Interviewer: The target is a bacterial EthD family reductase, with this sequence: MIKVSVLYPKGENITFDTDYYCNKHIPLAKARFGSTCKKVEVEAGIGEEAPYIAVGNLYFESVEAFQFAFAQHEAELMGDVVNYTNATPVVQMSKVLIS

The starting binder is a nanobody, with this sequence: QVQLVESGGGLVQPGGSLRLSCAASGILSDGSSMGWYRQAPGKQRELVARSTITGSLEYADSVKGRFTISRDNDKSTVYLQMNSLKPEDTAVYYCNILDYDEERGVWTFSWGQGTQVTVSS

Folding the sequences together gives this model.
Amino acid sequence: MIKVSVLYPKGENITFDTDYYCNKHIPLAKARFGSTCKKVEVEAGIGEEAPYIAVGNLYFESVEAFQFAFAQHEAELMGDVVNYTNATPVVQMSKVLIS
Amino acid sequence: QVQLVESGGGLVQPGGSLRLSCAASGILSDGSSMGWYRQAPGKQRELVARSTITGSLEYADSVKGRFTISRDNDKSTVYLQMNSLKPEDTAVYYCNILDYDEERGVWTFSWGQGTQVTVSS
């Protein structure tokens, strides 16, 4: 099991539309990944000094499963980012060691 | 952080041609994805053309046969040749780059500032 964390940094004049992300973008991603995406979490940063406004976590069986599925939908998913934020996301893939 | 600079936009008559360029400020991998999106006033940003992570070329149906995406990896530059332009092609055109460095486990994801294309008589 791997986790793909999409981290949206805070910054001067950075905005994030949580309603669009939760109600439009994440449902779009789930529809495109289908059963390949095993779990999704969406998190809002707590406090003014939190380094990230928001975090989206998506879970996959393997890096290969994620990369294959993402490659088929990357144009649509990346193109939708501007509809909810002007932040540049940071993307990290991680092995889930404890859950 | 990779910075992107679009150029080549402008005002053109219907049936005309323009060539957009997008230069990246860093070295990109051969497996990078580079593409063009556009946004008309009051509309959501939409795909125009993309050279994907797998190297395939994708085009919106509305531009197939008229637009051609190409890239020069040596110059970290992507181009959009736009022929037979129509008023409905009027929009701000944005470059986007997605690059994955598998040795470092780092994604580079960036948008350009946009270049205006106006098709009007």

Where do they meet?

Designer: The site combines a helical stretch of the target, including F70, A71, E74, A75 and M78, with loop residue P89 and the strand from V90 to M93. The binder's CDR1, CDR2 and several framework residues face the helical part, while CDR3 also reaches the strand. Numbering runs sequentially along each chain, not by an antibody scheme. The structures are modelled, so every binding effect is a prediction rather than a measurement.

Interviewer: What impact does the first edit to the binder, N96W, have on binding strength?

Designer: Predicted binding strength decreases. N96, in CDR3, only grazes the target's M78, and with tryptophan there is no reliable pose. The large ring may simply lack room. The starting sequence remains the working design.

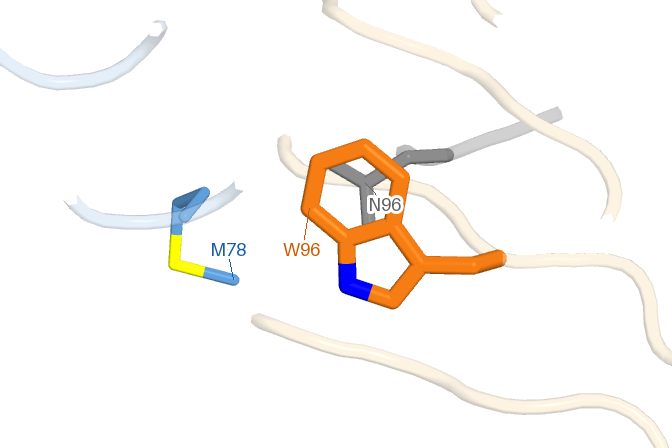
N96W beside target M78, with the old side chain gray, the new one orange and target residues blue. Throughout, dashed lines are the polar contacts of just the one model drawn; a bond that most other predictions lack is treated as absent in the text.

Interviewer: Is complex formation favoured or disfavoured by I53D?

Designer: Disfavoured, in the prediction. I53 in CDR2 rests against the target's F70 and E74, and its backbone hydrogen-bonds to E74. The variant cannot be placed confidently, plausibly because aspartate removes a hydrophobic surface and brings a negative charge near that glutamate.

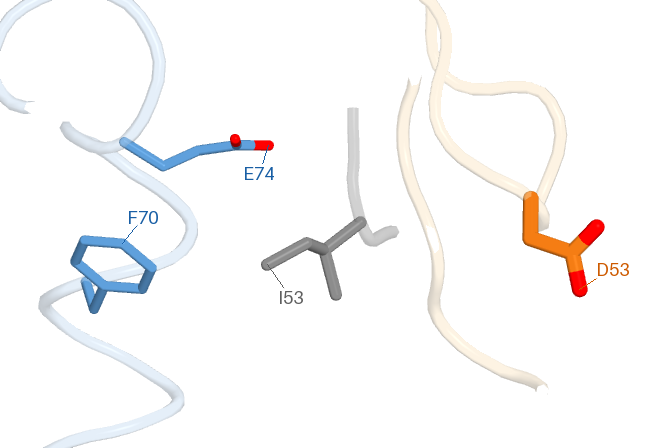
I53D laid onto the earlier design's pose, with target F70 and E74.

Interviewer: Is L98F predicted to strengthen or weaken binding?

Designer: It is predicted to strengthen it. Leucine at this CDR3 position meets the target's F70, whereas phenylalanine also reaches M78 and V91, apparently filling a hydrophobic patch between helix and strand. Elsewhere, binder I53 gains target Q67 and A71 but stops packing against E74, binder T54 gains A71, and binder W107 loses its packing against V91. L98F joins the working design.

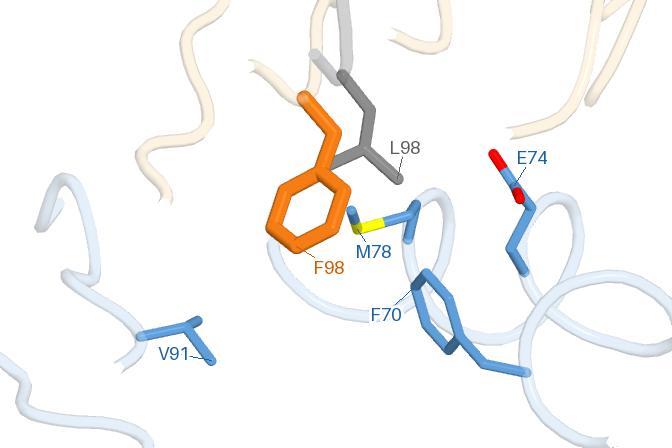
L98F with target F70, E74, M78 and V91.

Interviewer: After F109Y, does binding go down?

Designer: Yes, predicted binding drops sharply. F109 in CDR3 sits among the target's M78, V81 and P89, and the tyrosine variant has no dependable pose. Its added hydroxyl is probably costly to bury among these nonpolar side chains.

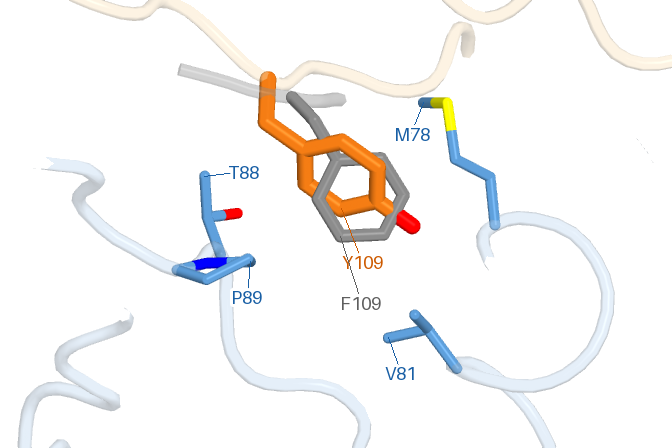
F109Y with target M78, V81, T88 and P89.

Interviewer: How does R50Y affect binding strength?

Designer: Computed binding strength decreases greatly. R50 in CDR2 forms a salt bridge with the target's E74 and lies along E74, A75 and M78. Tyrosine yields no trustworthy pose, perhaps because a rigid, neutral ring supplies neither the charge nor the flexible reach.

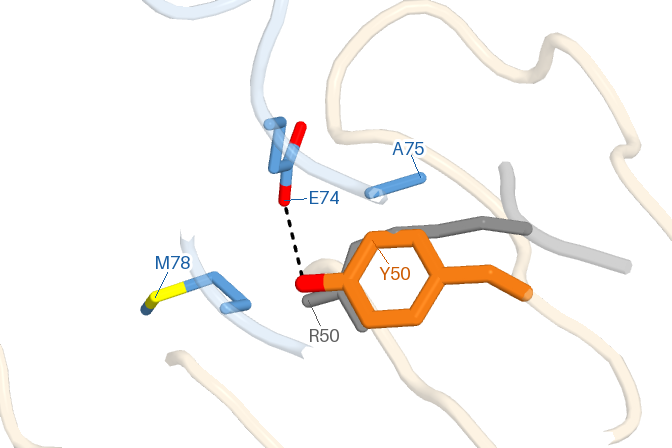
R50Y with target E74, A75 and M78.

Interviewer: Does F98W favour or disfavour the complex?

Designer: It is predicted to disfavour it. Tryptophan still meets the target's F70, M78 and V91, but binder I53 loses Q67 and F70, and binder T54 loses A71. The bigger ring may nudge CDR2 away from the helix. F98 stays.

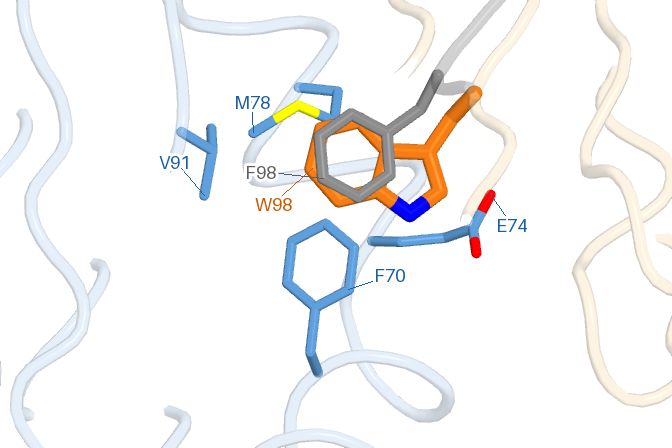
F98W with target F70, E74, M78 and V91.

Interviewer: Should F109M strengthen or weaken binding?

Designer: It is predicted to strengthen it greatly. Methionine touches the same target residues as phenylalanine, M78, V81 and P89, so the contacts alone don't explain the gain. A flexible, nonpolar chain might follow that surface more closely. The working design now carries L98F+F109M.

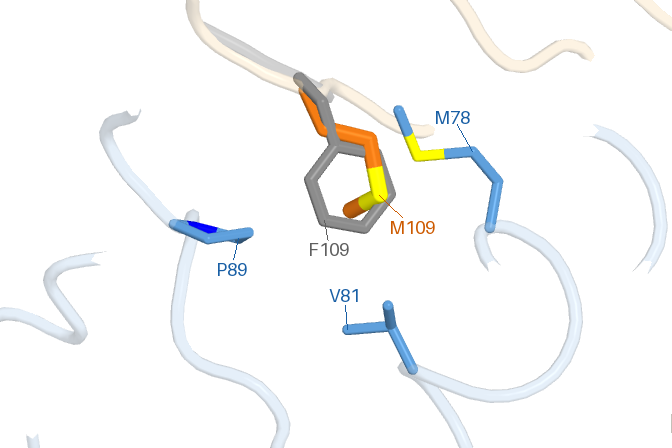
F109M with target M78, V81 and P89.

Interviewer: Does binding fall after T54S?

Designer: Yes, modelled binding falls. T54 in CDR2 leans on the target's A71, which serine hardly reaches, and neighbouring binder I53 loses target Q67. Threonine's methyl group seems to provide useful packing here.

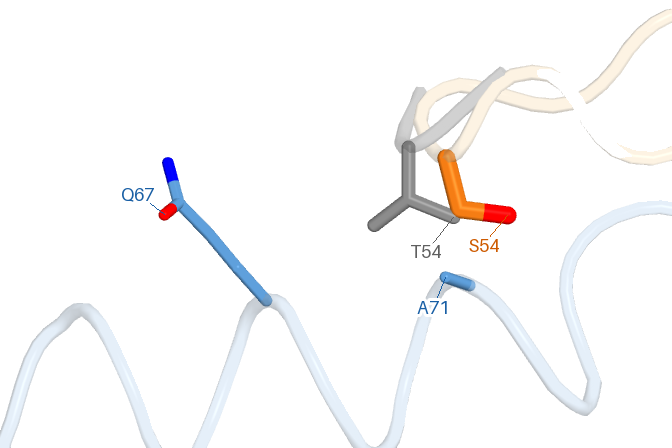
T54S with target Q67 and A71.

Interviewer: What does W107Y do to binding strength?

Designer: Predicted strength decreases. In the working design, W107 in CDR3 makes a backbone-to-backbone hydrogen bond with the target's V91 and lies against M93. Tyrosine keeps the bond but loses M93, suggesting that the larger ring is needed to reach it.

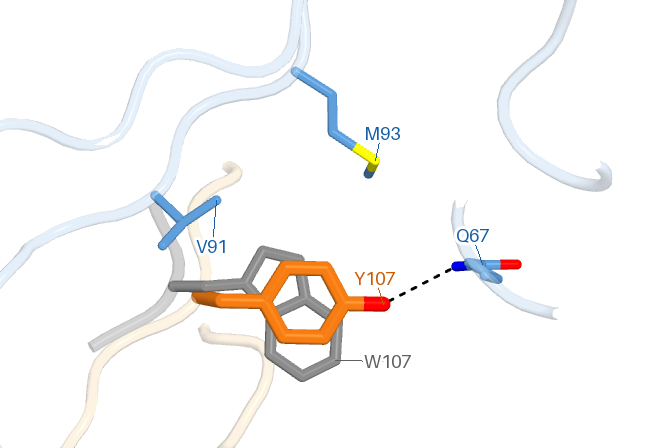
W107Y with target Q67, V91 and M93.

Interviewer: Is complex formation favoured or disfavoured by T52I?

Designer: Neither; the prediction is about the same. Both side chains at this CDR2 position contact the target's A71 and E74. Binder I53 loses target Q67 and binder T54 loses A71, with no evident net cost. The working design keeps T52.

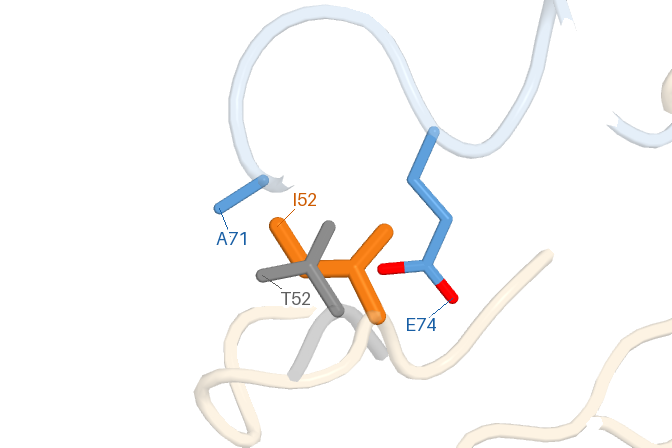
T52I with target A71 and E74.

Interviewer: Is F98I expected to strengthen or weaken binding?

Designer: It is expected to weaken it considerably. Isoleucine retains the target's M78 but loses F70 and V91, and CDR2 contacts rearrange as well. A short, branched side chain apparently cannot span the patch as phenylalanine does.

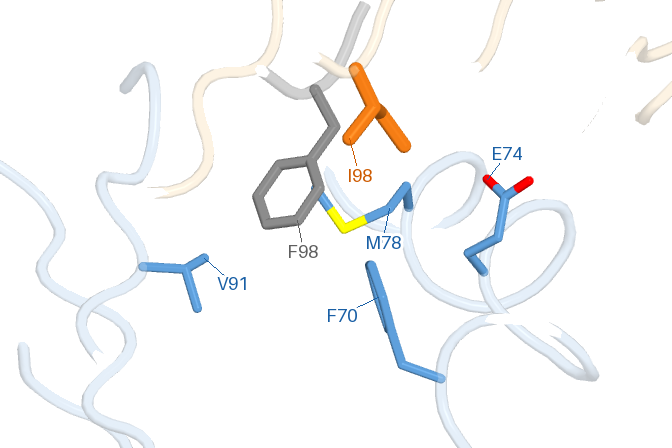
F98I with target F70, E74, M78 and V91.

Interviewer: With V106I, does binding go down?

Designer: Yes, it is predicted to go down. Valine and isoleucine at this CDR3 position both sit against the target's V90, and the contacts offer no explanation for the difference.

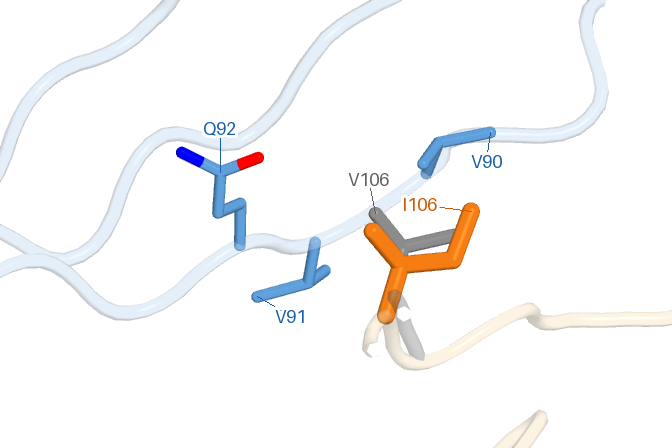
V106I with target V90, V91 and Q92.

Interviewer: What is the impact of S33N?

Designer: Predicted binding strength decreases steeply. S33 in CDR1 hydrogen-bonds to the target's E74, while the asparagine variant finds no convincing pose. Asparagine can form hydrogen bonds too, so its extra size or different geometry is the likely problem.

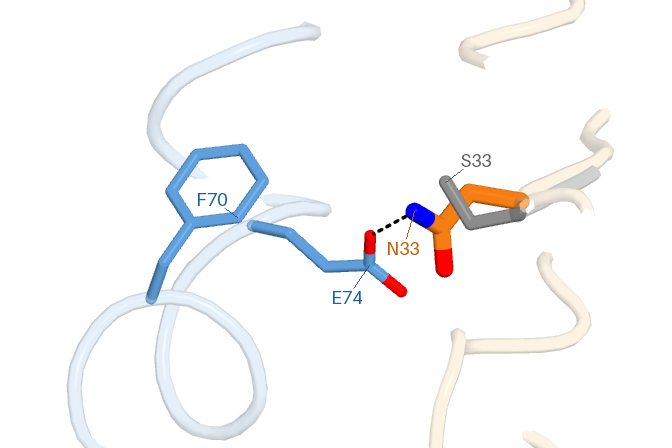
S33N with target F70 and E74.

Interviewer: Does R50H favour or disfavour complex formation?

Designer: The modelled complex is strongly disfavoured. Histidine still contacts the target's E74, A75 and M78, but a hydrogen bond replaces the salt bridge, and binder I53 loses target F70. Histidine is mostly neutral, which points to charge as the missing ingredient.

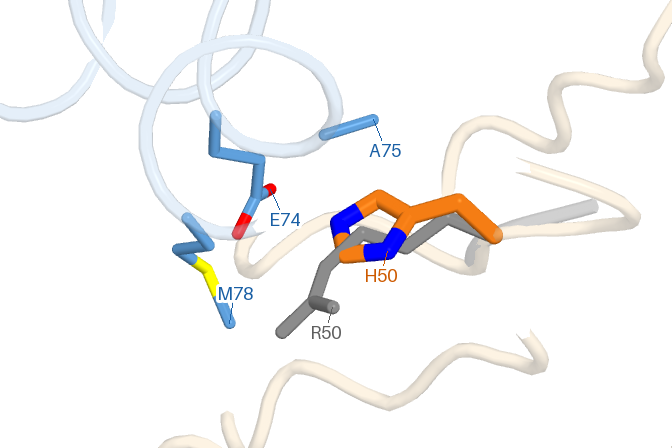
R50H with target E74, A75 and M78.

Interviewer: Would R50N strengthen or weaken binding?

Designer: It is predicted to weaken it greatly. Asparagine hydrogen-bonds to the target's E74, but gives up both the salt bridge and arginine's packing along the helix. A short, neutral partner appears insufficient.

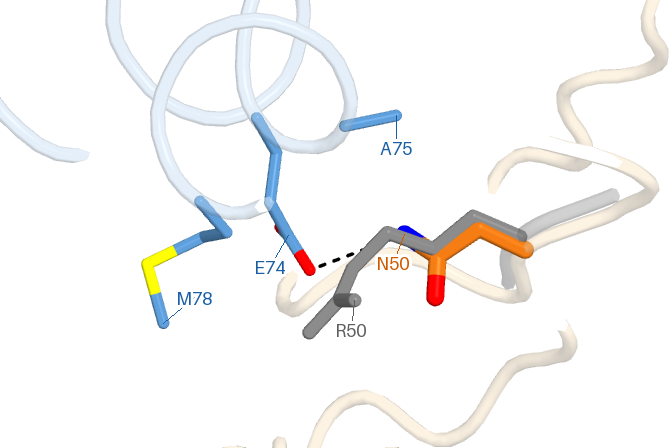
R50N with target E74, A75 and M78.

Interviewer: Does binding drop after R50K?

Designer: Yes, predicted binding drops, though less than with tyrosine, histidine or asparagine. Lysine preserves the salt bridge to the target's E74 and the contact with A75 but misses M78, while binder framework residue W111 gains target V82. Positive charge seems to do much of the job, with arginine's longer reach adding to it.

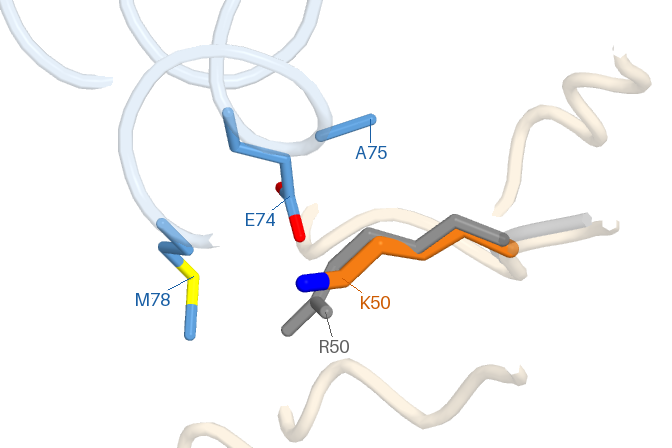
R50K with target E74, A75 and M78.

Interviewer: How does binding strength respond to R50L?

Designer: Computed strength decreases sharply. No reliable pose emerges, and leucine's side chain can offer the target's E74 neither a charge nor a hydrogen bond. Hydrophobic bulk alone is apparently no substitute, and R50 stays.

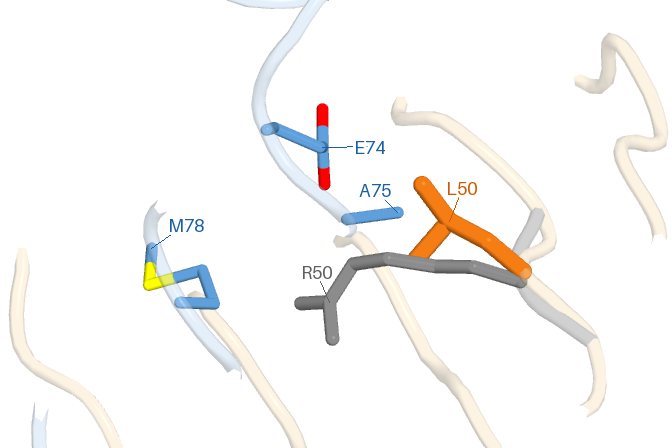
R50L laid onto the earlier design's pose, with target E74, A75 and M78.

Interviewer: Is the complex favoured or disfavoured by M109L?

Designer: Disfavoured, according to the prediction. Leucine keeps the target's M78, V81 and P89, and even adds a backbone-to-backbone hydrogen bond with P89, so the contacts don't account for the loss. Its branched shape may fit less comfortably than methionine's.

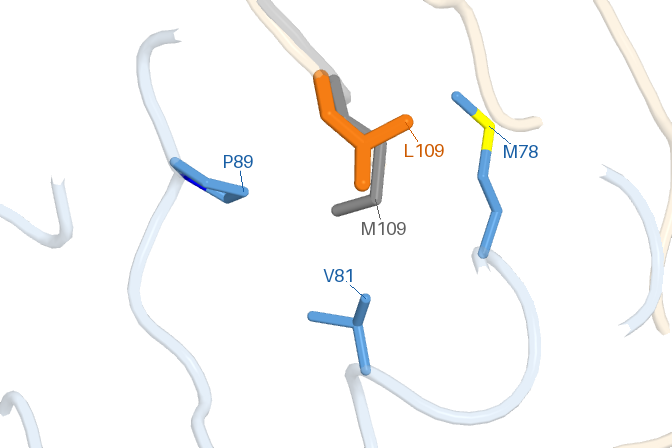
M109L with target M78, V81 and P89.

Interviewer: Is T54L predicted to strengthen or weaken binding?

Designer: It is predicted to strengthen it. Leucine keeps the contact with the target's A71 and extends to F68. Together with the serine trial, this suggests that the position benefits from more nonpolar surface. T54L joins the working design.

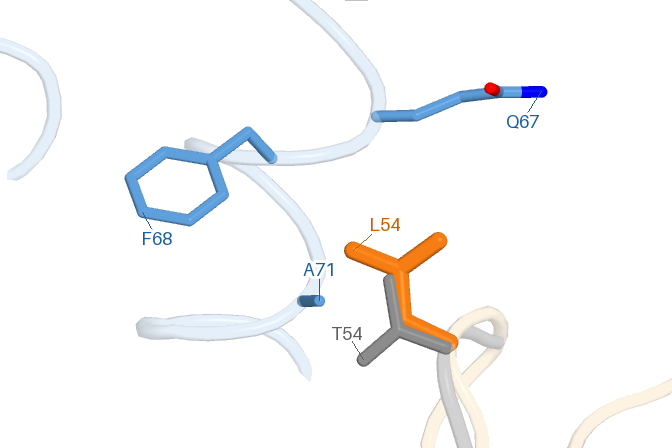
T54L with target Q67, F68 and A71.

Interviewer: Which design is best overall?

Designer: The one carrying T54L+L98F+F109M, which is predicted to bind far better than the start and has a confidently modelled interface. Its sequence is: QVQLVESGGGLVQPGGSLRLSCAASGILSDGSSMGWYRQAPGKQRELVARSTILGSLEYADSVKGRFTISRDNDKSTVYLQMNSLKPEDTAVYYCNIFDYDEERGVWTMSWGQGTQVTVSS

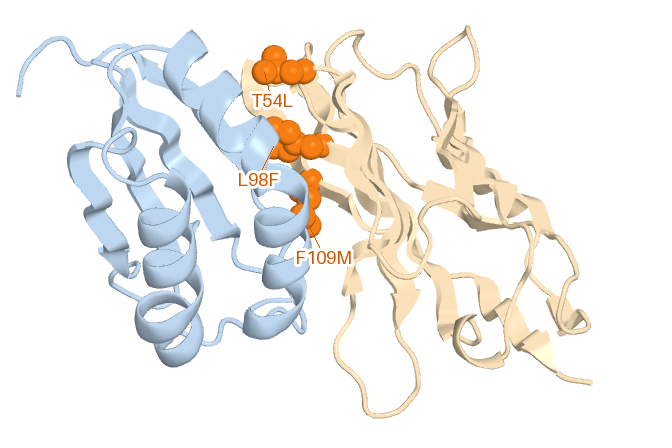
The final complex, with the target pale blue, the binder pale orange and the side chains changed by T54L+L98F+F109M as orange spheres.

Interviewer: What does this target want from a binder?

Designer: The predictions favour precise polar partners for the target's E74, with well-fitted hydrophobic side chains nearby. E74 takes a salt bridge from binder R50 and hydrogen bonds from the small S33 and the backbone of I53.

For the hydrophobic surface, they favour phenylalanine at binder position 98, spanning target F70, M78 and V91, and flexible methionine at 109, against target M78, V81 and P89. Nonpolar I53 and L54 in the binder cover the helix, while its V106 and large W107 line the strand.

They argue against removing the positive charge at binder position 50, swapping serine for asparagine at 33, or introducing an acid at 53 or a hydroxyl at 109. Smaller residues at 54 and 107 also fare worse. Extra bulk is no general remedy, though: tryptophan at 96 or 98 and isoleucine at 106 all lower predicted binding.